Researcher: The target is a nucleotidyltransferase family protein from Actinomycetes, possibly one domain of it: MIDLMRRAGDDVRVFGSVARGADADGSDIDLLFTPRRPIDLMDLADLDIRLTELVGYPVEAVPDTDLRDAIRERVLAEAVPL

The starting binder is a nanobody: QVQLQESGGGLVQAGGSLRLSCAASGNVSSVDAYGWYRQAPGKERELVASIQNDGSTNYADSVKGRFTISRDNAKNTVYLQMNSLKPEDTAVYYCAAVRRNPYYILGGGSLLTVYWGQGTQVTVSS

A model of the two together, with the target as the first chain:
Amino acid sequence: MIDLMRRAGDDVRVFGSVARGADADGSDIDLLFTPRRPIDLMDLADLDIRLTELVGYPVEAVPDTDLRDAIRERVLAEAVPL
Amino acid sequence: QVQLQESGGGLVQAGGSLRLSCAASGNVSSVDAYGWYRQAPGKERELVASIQNDGSTNYADSVKGRFTISRDNAKNTVYLQMNSLKPEDTAVYYCAAVRRNPYYILGGGSLLTVYWGQGTQVTVSS
């Protein structure tokens, strides 16, 4: 997991229900990262596919540049280093 | 909301060529990128080519110079031209489409939606 994320970017963190310790059944593992360069959407989708296969549980990697203003403050406050 | 239908697979001799087609229907205006994956028996699915809405393309190293992805916007169809085929290109080839979801919800929603076709078999004989 870390090696795949390091190829895509830096500052890998976990957020969402897993970071809060309030994980509900069916939640994805949400990862936040800072892309080193612009990432196209197919490569981002491929990253999610490869992470999910590696971990054996749904994983979503979210570039910090894709956080909407409405949720940015909350995500940044709860995110914890991987 | 997006349906993908592959065609053009088949049996071809090494050194030959095939062109795969992926016809997209449904809410095709929402698609941000298309790609071709392949999966050989006992192997993980591999992204081999992609094309974004701005026309930029990317290729896996194993197919650079031999495969070309292209798009016909009038037909909502994406193509994979495969030249100089080798036996190791034998796989089921899948069309994929990805969209950025307009309503991303923390913990409950996804940033991306990926749509898959059913796959088309390509067999390259030596």

What does the site look like?

Modeller: It centres on the target's hydrophobic L41, M42, L44 and A45, a helical patch bordered by acidic D40, D43 and D46. Binder A33, L47, S50 and V98 surround M42, while the CDR3 loop reaches target E60 and D66. Numbering runs sequentially along each chain, not by an antibody scheme. All structures and outcomes here are computed predictions, unverified by measurement.

Researcher: The first step is L106G+L111Y, in CDR3. Binder L106 grazes target I71, while L111 rests against D66 and makes a backbone hydrogen bond to E60. How does the interaction change?

Modeller: It is predicted to strengthen, and both mutations carry forward. Y111 keeps the E60 bond, hydrogen-bonds to D66 and packs against target L44, E60, V62 and D66. Binder G106 and Y104 gain backbone hydrogen bonds to target R74 and R68, respectively. Tyrosine probably suits this partly greasy, partly acidic surface, and glycine may let the loop settle, though their contributions cannot be separated.

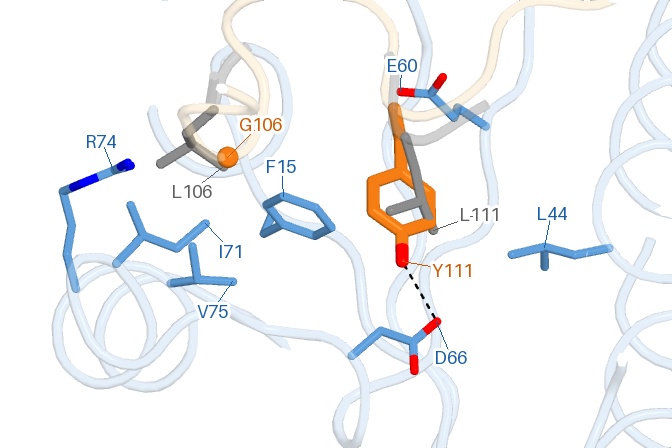
L106G+L111Y near target L44, E60, D66 and R74, with old side chains gray, new ones orange and target residues blue. Here and below, any dashes link polar atoms that lie close in one sampled model; the text goes by what most predictions agree on, which may be fewer bonds.

Researcher: Binder G107 lightly touches target F15, G16 and D30. Does G107Y improve, impair or maintain binding?

Modeller: It likely maintains predicted binding, so glycine stays. Y107 lies against target I71, but binder Y104 loses its contacts with V62 and R68. The gains and losses may cancel.

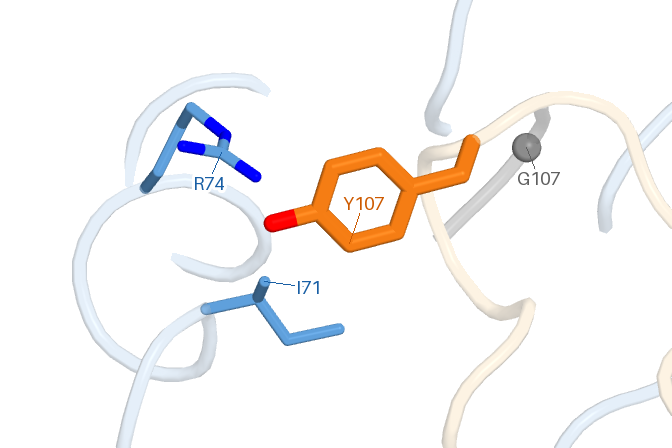
G107Y beside target I71 and R74, with the old binder laid onto the new pose.

Researcher: In CDR2, N58 hydrogen-bonds to target D40. True or false: N58K binds about as well as the best design so far?

Modeller: False; it is predicted to bind better, and is kept. K58 forms salt bridges with target D40 and D43. This mutation comes alone, so it earns the credit, probably because one positive charge serves two neighbouring acids.

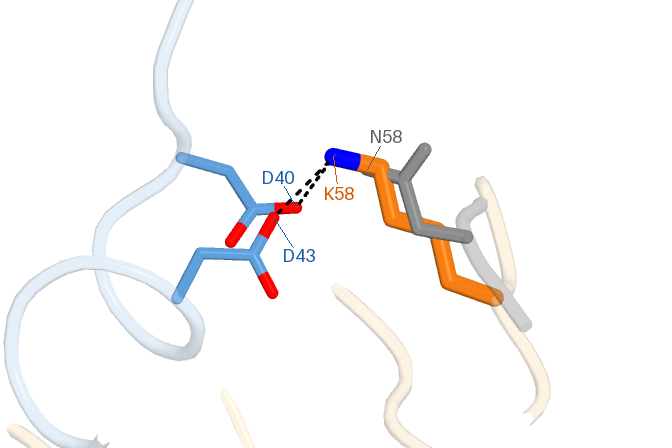
N58K with target D40 and D43.

Researcher: G35, in CDR1, just brushes target M42, and binder G107 skims F15, G16 and D30. Is G35D+G107R good or bad news for binding?

Modeller: Very bad news, by prediction. No reliable bound arrangement emerges, so there are no contacts to explain it. One possibility is that aspartate is unwelcome beside a hydrophobic residue on an already acidic surface.

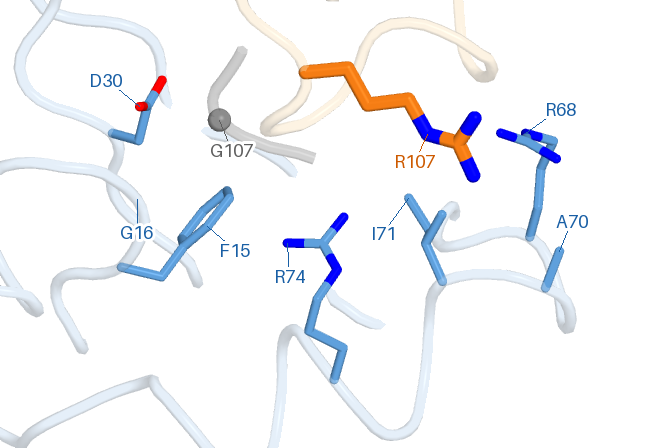
G107R laid onto the earlier pose, near target F15, G16, D30 and R74.

Researcher: G107T+Y111R replaces that lightly engaged glycine and the tyrosine contacting target L44, E60, V62 and D66. Is it stronger or weaker than the best design so far?

Modeller: Weaker, as modelled. R111 keeps the E60 bond and adds a salt bridge to target D48 and a hydrogen bond to A61's backbone, while T107 finds no steady partner. The aromatic packing disappears, as do the backbone bonds from binder Y104 to R68 and I105 to R74. The new polar contacts apparently cannot compensate.

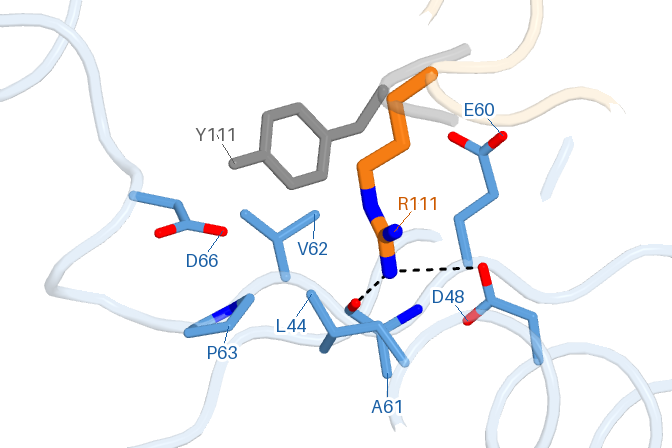
Y111R among target L44, D48, E60, A61, V62 and D66.

Researcher: Binder D32, in CDR1, touches target L41. L112, in CDR3, sits against L44 and A45, with a backbone bond to E60. What does D32F+L112F do to the interaction?

Modeller: It greatly diminishes the predicted interaction. Both rings touch L41, and F112 still covers L44 and A45, but binder R100 loses L41, Y111 loses V62 and Y104 loses its R68 bond. The extra bulk may displace well-placed neighbours.

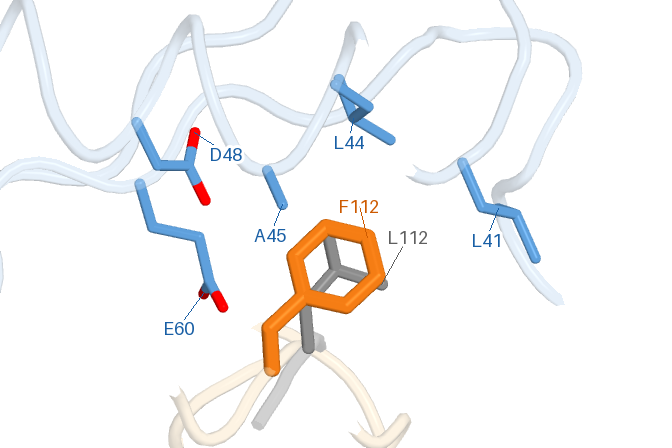
L112F with target L41, L44, A45, D48 and E60.

Researcher: Binder G35 hardly reaches target M42, and Q52, in CDR2, rests on D40. Would G35Y+Q52Y help, harm or preserve binding?

Modeller: It is expected to harm it. Both tyrosines hydrogen-bond to D40, and Y35 also meets M42. However, the binder shifts, its framework Y37 lets go of target D46, and A33 leaves M42. Making room for the rings seems to cost existing contacts.

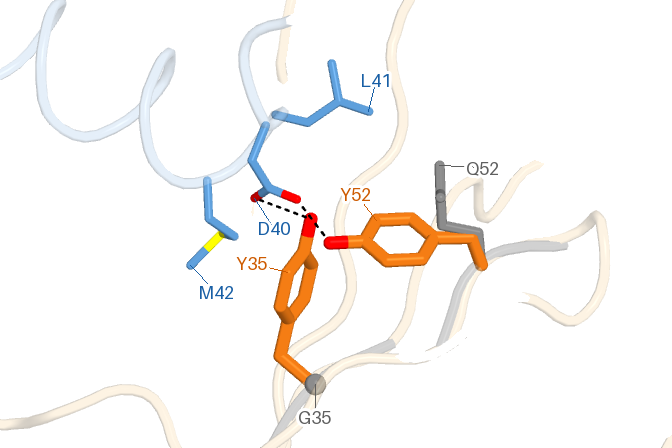
G35Y+Q52Y near target D40, L41 and M42, with the old binder laid onto the new pose.

Researcher: Q52S+Y103G shortens the glutamine against target D40 and removes a CDR3 ring that grazes R68. Is it true that binding stays about equal?

Modeller: No, predicted binding is worse. S52 now scarcely reaches D40, and G103 remains marginal at R68. Lost packing or a looser loop could be responsible, despite a new salt bridge from binder R100 to target D66.

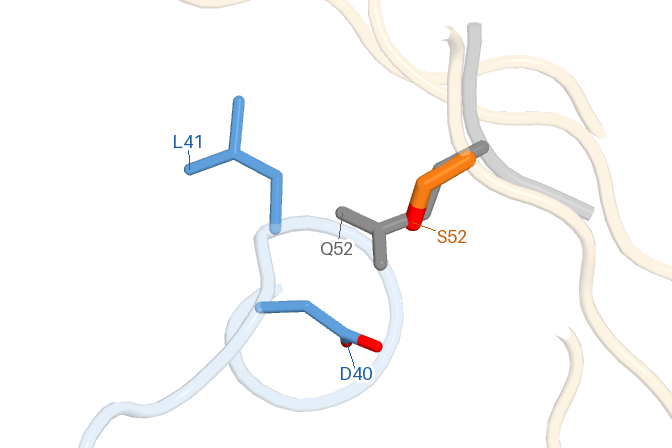
Q52S beside target D40 and L41.

Researcher: In CDR3, G107 skims target F15, G16 and D30, and S110 brushes D28 and E60. What is the news for G107E+S110N?

Modeller: Bad: computed binding falls. E107 forms a salt bridge with target R74, while N110 engages no more than serine does. Binder Y104 and I105 lose their backbone bonds to R68 and R74, suggesting that the loop rearranges at a net cost.

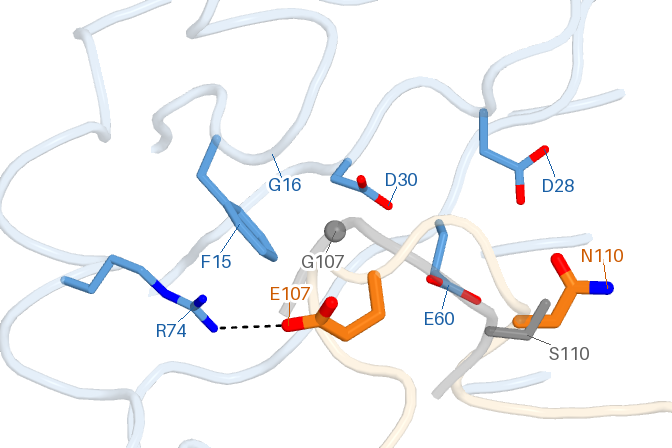
G107E+S110N with target F15, D28, D30, E60 and R74.

Researcher: Binder K58 bridges target D40 and D43, and G106 has its backbone bond to R74. Does K58N+G106I make a stronger or weaker binder?

Modeller: A weaker one, by prediction. N58 offers only a hydrogen bond to D40. I106 leans on target I71, and the loop's backbone bonds to R68 and R74 go. This probably undoes earlier gains, since both positions return to their starting chemistry.

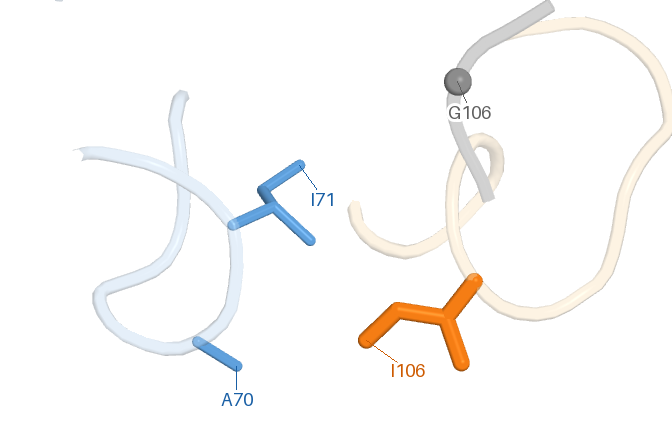
G106I near target A70 and I71, with the old binder laid onto the new pose.

Researcher: A96, at the base of CDR3, just reaches target M42, and binder L112 contacts L44, A45 and E60. How does A96V+L112Y alter the interaction?

Modeller: The modelled interaction is diminished. V96 packs against M42, and Y112 adds target L41 and a hydrogen bond to D48, but lacks the backbone bond to E60. As with phenylalanine, a ring here may fit less well than leucine, though neither is tested alone.

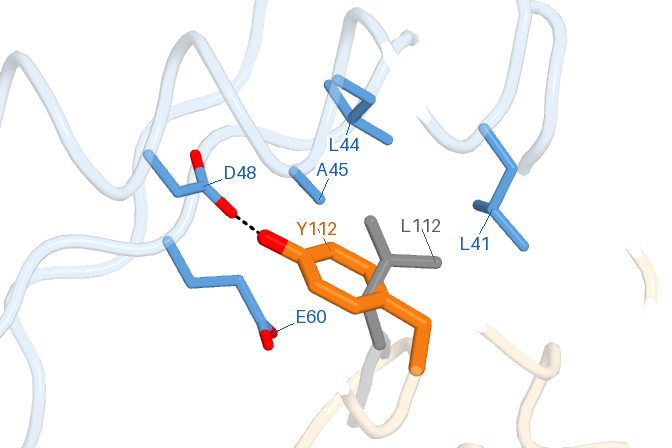
L112Y among target L41, L44, A45, D48 and E60.

Researcher: A33 in CDR1 and S50 in CDR2 both lie against target M42. Is A33Y+S50I likely to improve, impair or maintain binding?

Modeller: It is predicted to impair it severely. The binder has no dependable placement, so crowding around M42 by the larger side chains is only a guess.

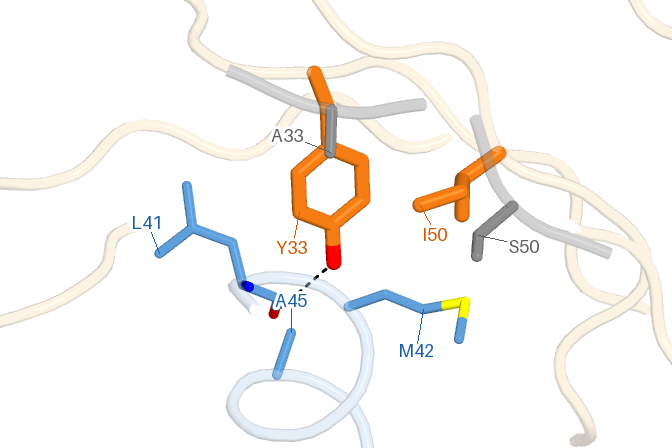
A33Y+S50I with target L41, M42 and A45.

Researcher: Binder Y111 contacts target L44, E60, V62 and D66, while V114, also in CDR3, grazes A45. True or false: Y111R+V114F is on par with the best design so far?

Modeller: False; its computed binding is far worse. R111 again pairs with target D48, and F114 covers A45 and I49. But position 111 gives up D66, and binder L112 loses its E60 bond. Both arginine variants fare poorly, which suggests tyrosine suits this spot better.

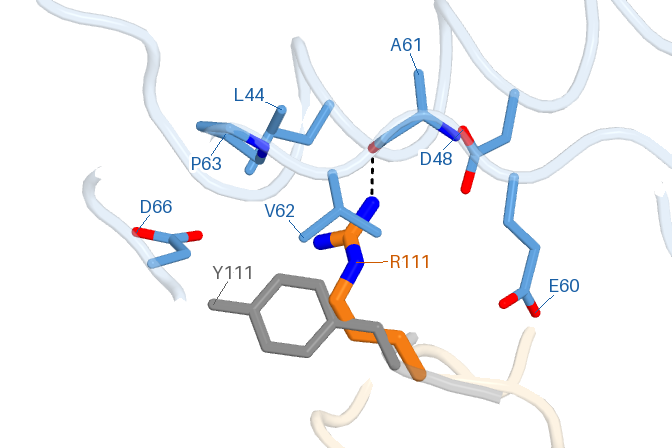
Y111R beside target D48, E60, A61, V62 and D66.

Researcher: In CDR3, P102 has only a glancing contact with target R68, as G107 does with F15, G16 and D30. Is P102Y+G107K good or bad news?

Modeller: Bad, with a large predicted loss. Y102 still hardly meets R68, K107 has no stable partner, and binder Y104 loses V62 and R68. G107Y loses those same contacts without a net penalty, so they do not fully explain this drop.

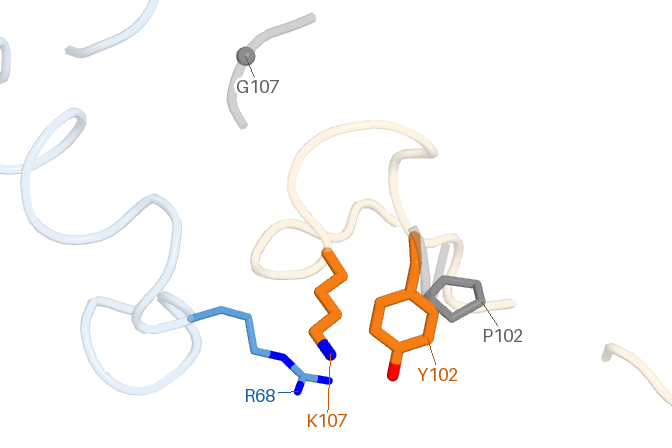
P102Y+G107K near target R68, with the old binder laid onto the new pose.

Researcher: Binder G35 brushes target M42, and G106 makes its backbone bond to R74. Is G35Y+G106K stronger or weaker than the best design so far?

Modeller: Much weaker, as modelled. Y35 hydrogen-bonds to target D40 and M42's backbone, while K106 holds nothing steadily. Binder Y37 again loses D46, and A33 loses M42. That pattern accompanies both Y35 variants, so the ring probably disturbs this face.

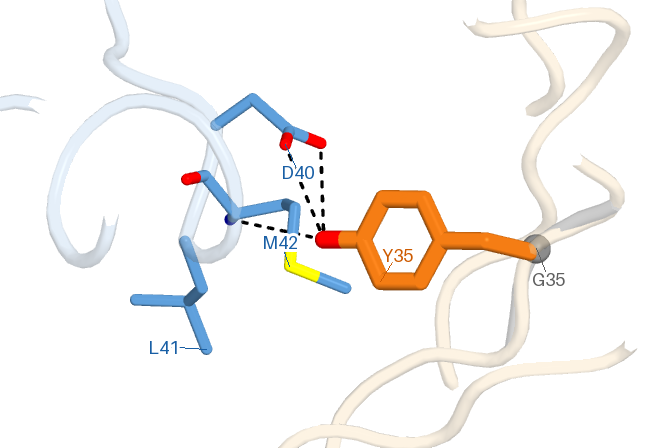
G35Y with target D40, L41 and M42, with the old binder laid onto the new pose.

Researcher: Binder S50 rests against target M42, and S110 only skims D28 and E60. What does S50H+S110R do to the interaction?

Modeller: It enhances the predicted interaction, and both mutations are kept. H50 retains M42 and adds packing and a hydrogen bond with target D40. R110 forms salt bridges with D28 and E60. Each seems to reach acids that serine is too short to engage well, without costing contacts elsewhere, though either could supply most of the gain.

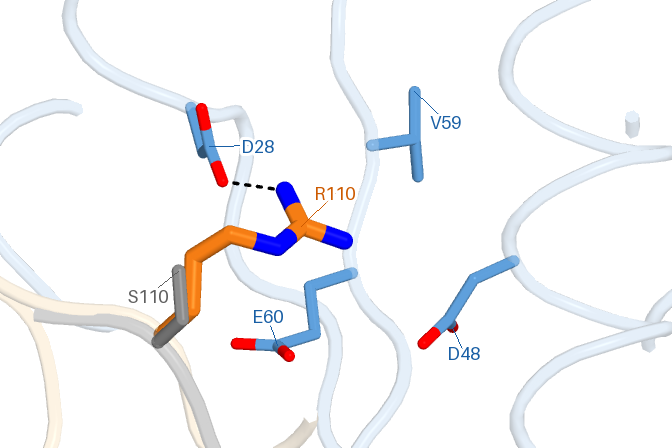
S110R among target D28, D48, V59 and E60.

Researcher: Which design is best overall?

Modeller: The one carrying S50H+N58K+L106G+S110R+L111Y. It is predicted to bind far better than the start, with a confidently modelled interface.

Its sequence is: QVQLQESGGGLVQAGGSLRLSCAASGNVSSVDAYGWYRQAPGKERELVAHIQNDGSTKYADSVKGRFTISRDNAKNTVYLQMNSLKPEDTAVYYCAAVRRNPYYIGGGGRYLTVYWGQGTQVTVSS

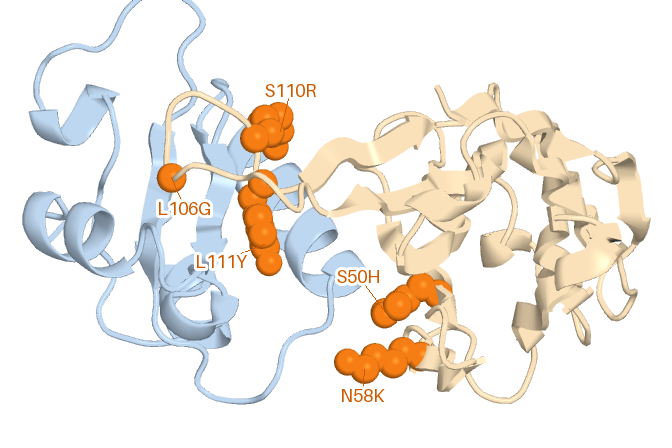
The whole final complex, with the target pale blue, the binder pale orange and side chains that differ from the start as orange spheres.

Researcher: What does this target want from a binder?

Modeller: The predictions favor a close fit around its hydrophobic helix. Binder A33, L47, H50 and V98 enclose target M42, L112 covers L44 and A45, and framework Y37 and W116 hold D46 and I49.

Around that core, they favor positive or hydrogen-bonding side chains placed at the target's acids: K58 at D40 and D43, H50 and Q52 at D40, and R110 at D28 and E60. Binder position 111 does best with tyrosine, which offers both packing and a hydrogen bond to D66. Glycine at 106 goes with a loop whose backbone bonds to target R68 and R74.

They disfavor variants with added bulk at binder positions 33, 35, 106 or 112, or arginine at 111, although all that evidence comes from paired mutations. No variant replacing G107 comes out ahead, and a new salt bridge is no guarantee of better predicted binding. The favored designs add contacts while preserving the packing and backbone bonds already in place.